The target was a YlxR family protein from Bacillota. Its binding site combined a stretch of loop and strand with a neighbouring helical surface, offering nonpolar side chains flanked by charged ones.

Target sequence: MKTPIIKKVPMRKCVITGNQFPKKDLLRVVREPDGKVTIDDTGKVRGHGVYLCKDSDVIKAAKKKHILDRFLEIQVPDEIYDELLKKVSQGE

The starting design was an 85-residue helical minibinder: PSPDERRKLLVDRYANIVLSETVAEIRAAGNKLSENEIIDIILRLGKKYGRELLRLVSPEFRPANVTAEFFLAIMRKIDAWAASQ

A model of the two together, with the target as the first chain:
């Protein structure tokens, strides 16, 4: 087996599609210990975090079906999905 | 068929399989599944068949794009089925 010398890129799974992407290409949503749900641009917010791919159609479908609720174990406000959609369009 | 046409045909075929198996699980449970339980079935089957789909499509297509297309195709079929009930 050959082990090439390459930079290790942190990979995370999009909870919706099950695919792995570089962490920097994903959006992180966190339920903080106090129950507040936030979008974590730093990767350092403490809490229960999940990652989503930066795909507006997938995020729209997740909003329609409230898919994040099951992964964060709390009702996620629609405003969080709307903010995710804004970040995808702004971070092109 | 072109790689693009083949991908679209495979996506539709596997989305139909996910729909059929999801409906079968719903009916086996006597239509007593919650929306959350149904979505869990969809996500589980979507990941299963998404892996098979990715083995078959041309490697020129990014896995992220193929699986997003697949997920959306599944959701459209589930919504249409639900509306027909």
């Amino acid at each position: 087996m050959k082990t090439p010398i390459i930079k290790k890129v942190p990979m995370r799974k999009c909870v919706i599609t099950g695919n792995q992407f570089p962490k920097k290409d994903l959006l992180r949503v966190v339920r903080e210990p106090d129950g507040k749900v936030t979008i974590d641009d730093t990767g350092k917010v403490r809490g229960h975090g999940v990652y989503l791919c930066k795909d507006s159609d997938v995020i729209k479908a997740a909003k329609k079906k409230h898919i994040l609720d099951r992964f964060l174990e709390i009702q996620v406000p629609d405003e969080i999905y709307d903010e995710l959609l804004k970040k995808v369009s702004q971070g092109e | 068929p072109s790689p693009d046409e083949r991908r679209k045909l495979l996506v539709d075929r596997y989305a139909n399989i996910v729909l059929s198996e999801t409906v079968a699980e719903i009916r086996a449970a006597g239509n007593k599944l919650s929306e959350n339980e149904i979505i869990d079935i969809i996500l589980r089957l979507g990941k299963k068949y998404g892996r098979e789909l990715l083995r078959l499509v041309s490697p020129e297509f990014r896995p992220a794009n193929v699986t997003a297309e697949f997920f959306l195709a599944i959701m459209r079929k589930i919504d249409a089925w639900a509306a027909s009930q």

The binder's second helix lay against target Gly18, Arg70 and Phe71, while its third helix covered target residues including Ile16, Phe21 and Lys65. All structures and effects on binding described here were computed, not measured.

## Round 1: K47G

The change K47G ranked far lower than the starting design. Binder Lys47, in the second helix, had rested against target Gly18, and without its side chain the binder could not be placed reliably. Lost packing or glycine's tendency to loosen helices may have mattered in this particular sequence, but the cause was uncertain.

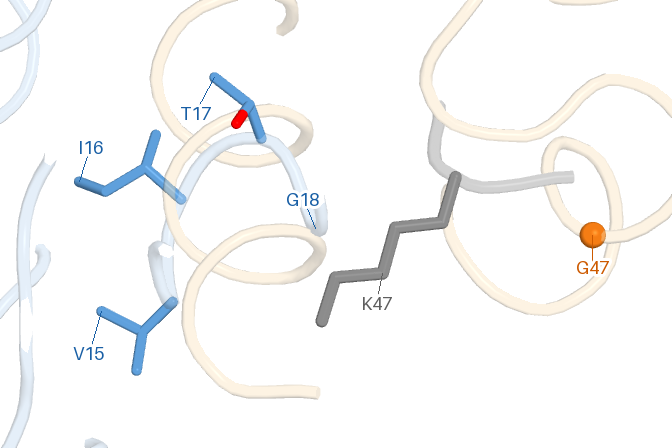
K47G overlaid on the earlier pose near target Val15 to Gly18, with the old side chain gray, the new residue orange and target residues blue. Each close-up shows one of several predicted models, with close polar atoms joined by dashes; a bond that most other predictions lack is treated as absent in the text.

## Round 2: A64I, F71M and M75Q

Predicted binding was much weaker with A64I, F71M and M75Q. In the binder's third helix, Ala64 had contacted target Phe21, binder Phe71 had met target Ile16, Ala61 and Ile67, and Met75 had lain against target Lys65. The variant had no dependable binding arrangement. Reshaping so much nonpolar surface probably spoiled the fit, though no single change could be blamed.

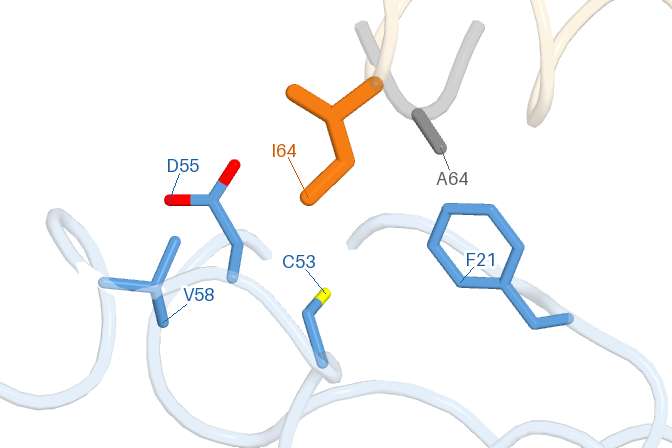
A64I beside target Phe21, Cys53, Asp55 and Val58.

## Round 3: T67A

T67A increased predicted affinity, and the variant became the parent sequence. In the third helix, Thr67 had touched target Thr17 and Asn19, whereas alanine kept only the Thr17 contact. Alanine favors helices and has no hydroxyl to bury, either of which may have helped. Binder Lys47 also ended up near the similarly charged target Lys13.

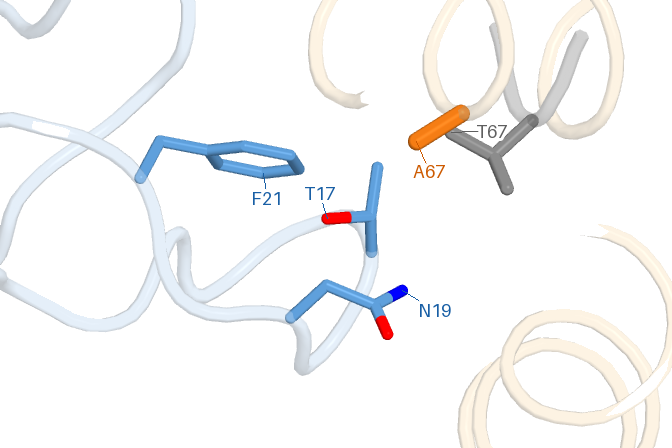
T67A with target Thr17, Asn19 and Phe21.

## Round 4: K47R

With K47R, predicted binding was essentially unchanged, and lysine stayed. Arginine preserved the contact with target Gly18 and no longer sat close to target Lys13, suggesting that this proximity of positive charges had cost little.

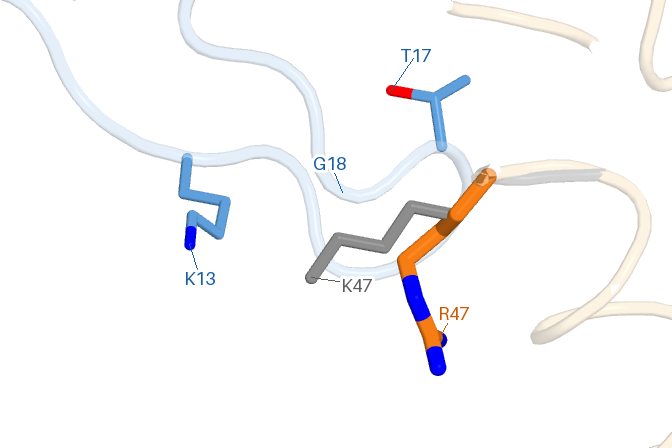
K47R with target Lys13, Thr17 and Gly18.

## Round 5: I39A

I39A brought a large predicted loss. Ile39, in the binder's second helix, had nestled against target Lys65, Ile67 and Arg70, and the alanine variant gave no trustworthy complex. Lysine and arginine have nonpolar stems that can pack against isoleucine, and alanine was probably too short to fill that space.

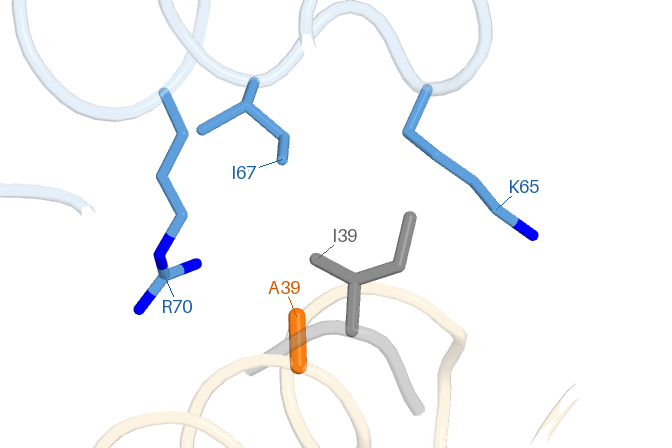
I39A facing target Lys65, Ile67 and Arg70.

## Round 6: K47G

K47G, now made alongside Ala67, ranked higher than the parent sequence and was carried forward. Lys47 had contacted target Gly18 and lain near target Lys13; glycine only grazed target Thr17, Gly18 and Asn19. Further along the helix, binder Leu54 gained contact with target Phe21.

Removing the side chain may have let the helix settle against the target strand. Charge relief alone seemed a poor explanation, given the neutral result for arginine. Only T67A separated this variant from that of round 1, so the predicted effect of glycine depended on position 67.

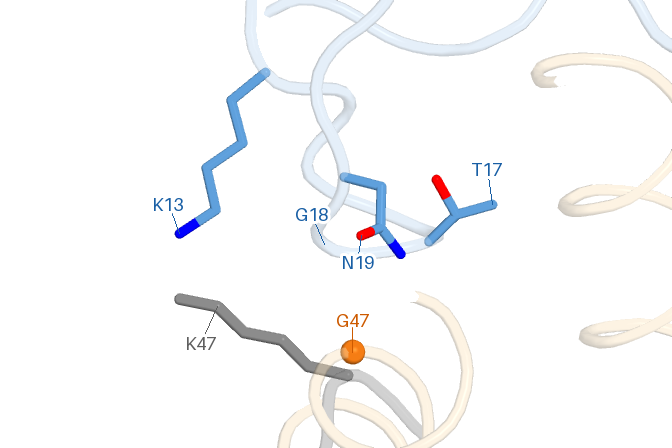
K47G near target Lys13, Thr17, Gly18 and Asn19.

## Round 7: N36K, I39Q and R51S

Together, N36K, I39Q and R51S sharply decreased predicted affinity. All lay in the second helix. Asn36 had hydrogen-bonded to target Arg70, whereas lysine brought a like charge against it. Gln39 barely reached target Lys65 and Arg70, where isoleucine had packed. Arg51 had brushed target Gly18 and Asn19, and serine brushed only the latter.

The salt bridge from binder Glu35 to target Lys65 also disappeared, as did the packing of binder Leu43 on target Ile16 and binder Leu54 on target Phe21. Repulsion and poorer packing were plausible causes, but their shares could not be separated.

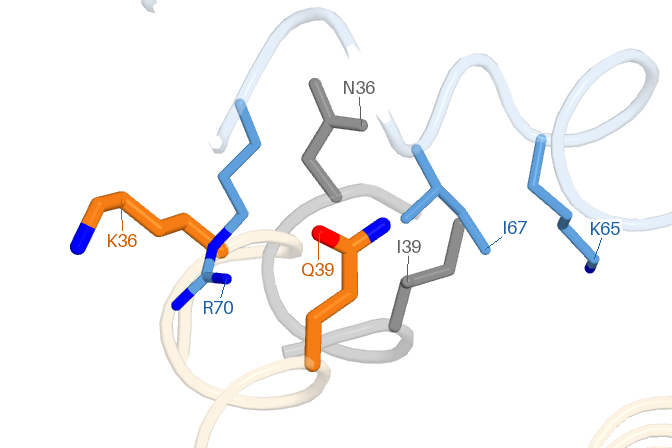
I39Q and N36K beside target Lys65, Ile67 and Arg70.

## Round 8: E35W, L54Y and A64L

The combination of E35W, L54Y and A64L ranked far below the parent sequence. In the second helix, Trp35 replaced the salt bridge to target Lys65 with simple packing, and Tyr54 kept target Asn19 but lost Phe21. In the third, Leu64 reached beyond target Phe21 to Asp25, Leu26 and Cys53.

Elsewhere, binder Asn36 lost its backbone hydrogen bond with target Arg70, while binder Ile39 and Pro63 parted from target Lys65 and Phe21, respectively. The bulkier side chains may collectively have displaced the binder.

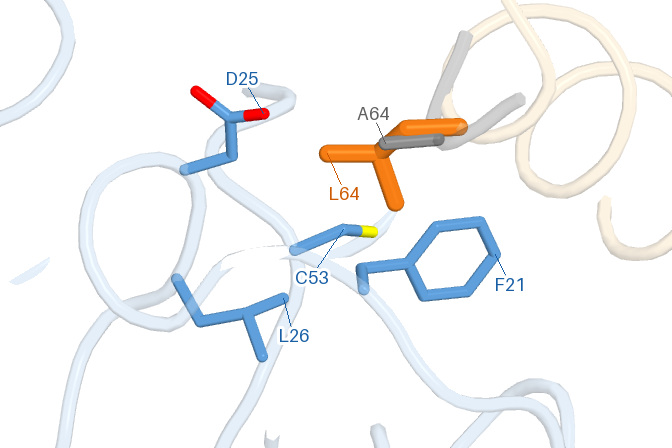
A64L among target Phe21, Asp25, Leu26 and Cys53.

## Round 9: L9M, L56Q and A67P

L9M, L56Q and A67P made predicted binding far weaker, leaving the binder's placement uncertain. Leu9 and Leu56, in the first and second helices, had made no consistent target contact, while Ala67 had sat against target Thr17 and Phe21. Proline could have distorted the third helix, although the leucine changes might also have disturbed the fold.

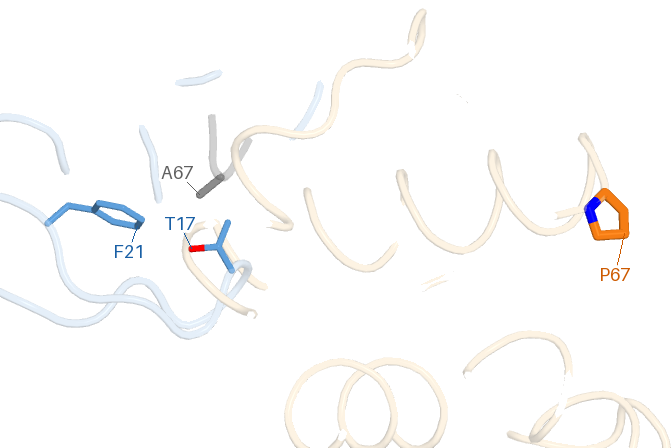
A67P overlaid on the earlier pose beside target Thr17 and Phe21.

## Round 10: F71V

After F71V, predicted affinity decreased steeply. The binder's Phe71 had extended from the third helix to target Ile16, Val58 and Ala61, and with valine no convincing complex emerged. The shorter side chain probably could not span this nonpolar patch as the ring had.

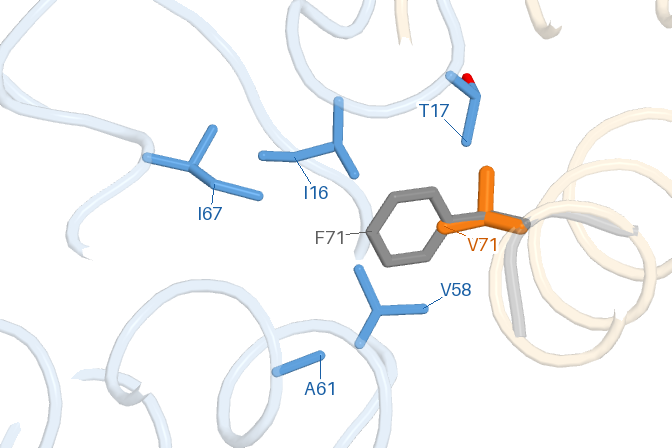
F71V overlaid on the earlier pose near target Ile16, Val58, Ala61 and Ile67.

## Round 11: D4E, G46T and P63T

D4E, G46T and P63T produced a predicted gain, and all entered the parent sequence. Position 4, in the first helix, had no stable target contact before or after. In the second helix, Gly46 had only skimmed target Thr17 and Asn19, whereas threonine packed against Thr17. Loop residue Thr63 made less contact with target Phe21 than proline had, and binder Asp79 lost its salt bridge to target Lys65. The new packing may have outweighed these losses, but G46T was never tested alone.

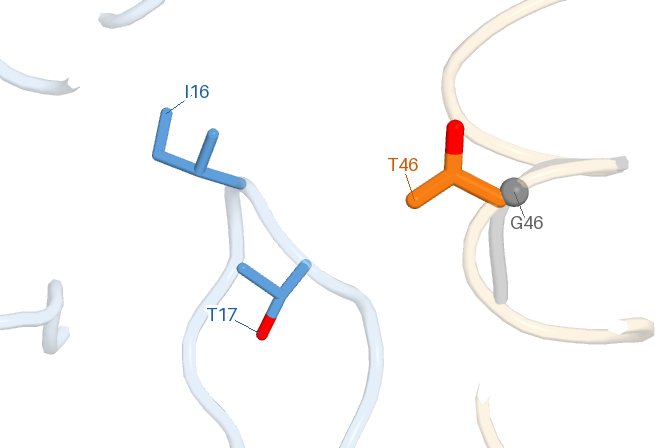
G46T next to target Ile16 and Thr17.

## Round 12: L54N

L54N ranked lower than the new parent sequence. Binder Leu54 had covered target Asn19 and Phe21, but asparagine scarcely reached Asn19, and binder Thr46 lost its contact with target Thr17. A short polar amide was probably a poor partner for the aromatic ring.

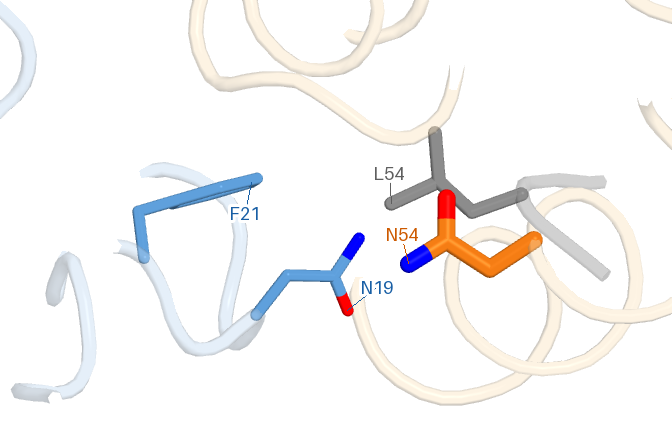
L54N beside target Asn19 and Phe21.

## Round 13: V11I

V11I left predicted affinity about level and was not kept. Neither side chain at this first-helix position made lasting contact with the target, consistent with a conservative change away from the interface.

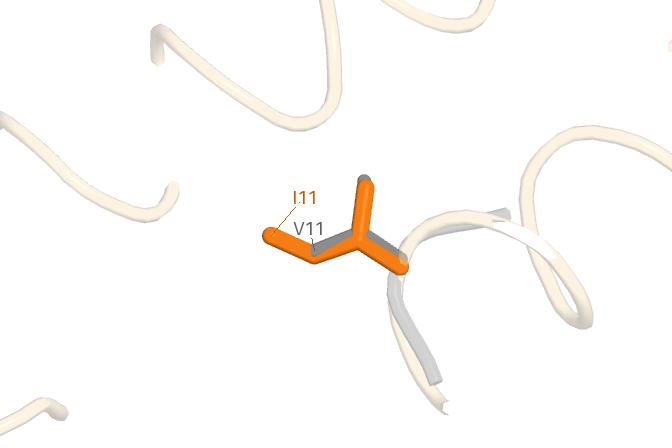
V11I, with no target residue close enough to be drawn.

## Round 14: D40Q

D40Q weakened predicted binding. Asp40, in the binder's second helix, had formed a salt bridge with target Arg70, and neutral glutamine merely leaned against it. Binder Asn36 also lost its backbone hydrogen bond with that arginine, suggesting that the negative charge had helped organize this polar cluster.

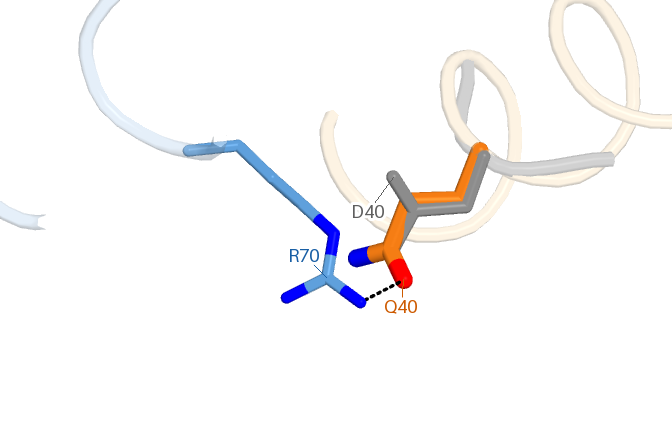
D40Q facing target Arg70.

## Round 15: L54A

For L54A, the result was a predicted loss. Alanine gave up leucine's contacts with target Asn19 and Phe21. Binder Ala68 gained contact with target Cys53, and binder Phe71 with target Ala61, but these apparently did not compensate.

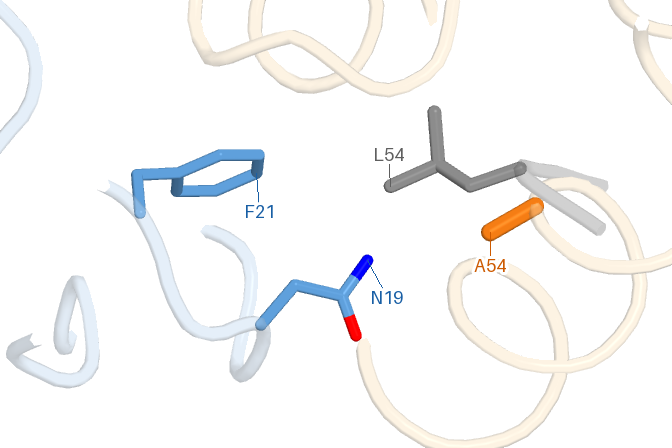
L54A with target Asn19 and Phe21.

## Round 16: L54M

L54M decreased predicted affinity. Though nonpolar and similar in size to leucine, methionine only brushed target Asn19 and Phe21. Taken with the other replacements here, this suggested that leucine's branched shape mattered as well as its hydrophobicity.

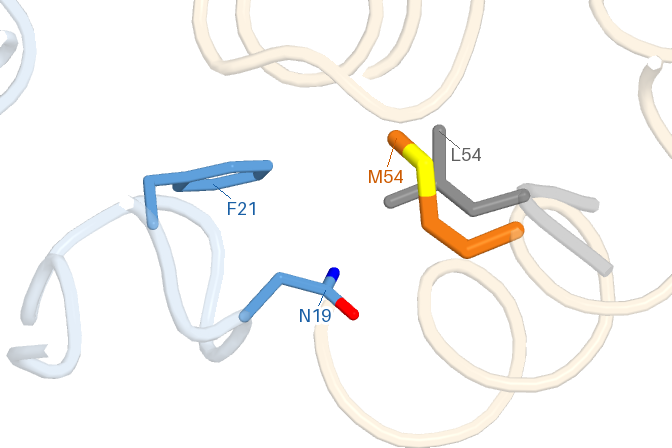
L54M near target Asn19 and Phe21.

## The final design and the target's preferences

The best design came from round 11 and carried D4E, G46T, K47G, P63T and T67A. It ranked far higher than the start, with a confidently predicted interface.

Final sequence: PSPEERRKLLVDRYANIVLSETVAEIRAAGNKLSENEIIDIILRLTGKYGRELLRLVSPEFRTANVAAEFFLAIMRKIDAWAASQ

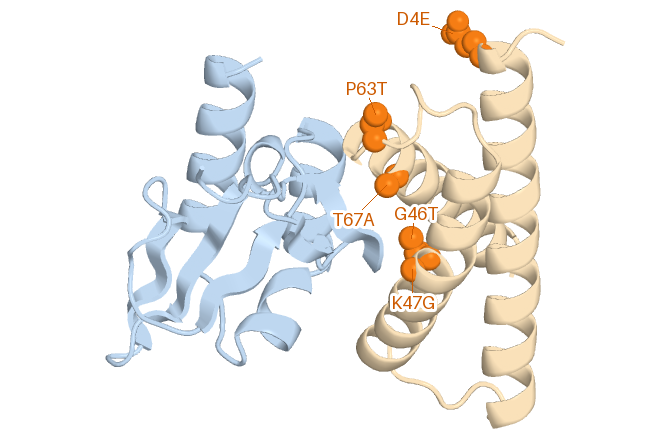
The final complex, with the target pale blue, the binder pale orange and side chains that differ from the start as orange spheres.

The predictions favored well-fitted nonpolar side chains on the binder: isoleucine at 39 against target Lys65, Ile67 and Arg70, leucine at 54 against target Asn19 and Phe21, and phenylalanine at 71 against target Ile16 and Val58. They also favored an acid at binder position 40 for target Arg70. Binder Asn36 and Glu35 supplied further polar partners for target Arg70 and Lys65, though neither was changed alone.

Near target Thr17 to Phe21, the preferred binder residues were small: Ala67, Gly47 once Ala67 was present, and possibly Thr46. The predictions argued against shrinking the nonpolar anchors, replacing Leu54 or neutralizing Asp40. Less certainly, since the evidence came from combined changes, they disfavored positive charge beside target Arg70, added bulk at binder positions 35 and 64, and proline within the third helix.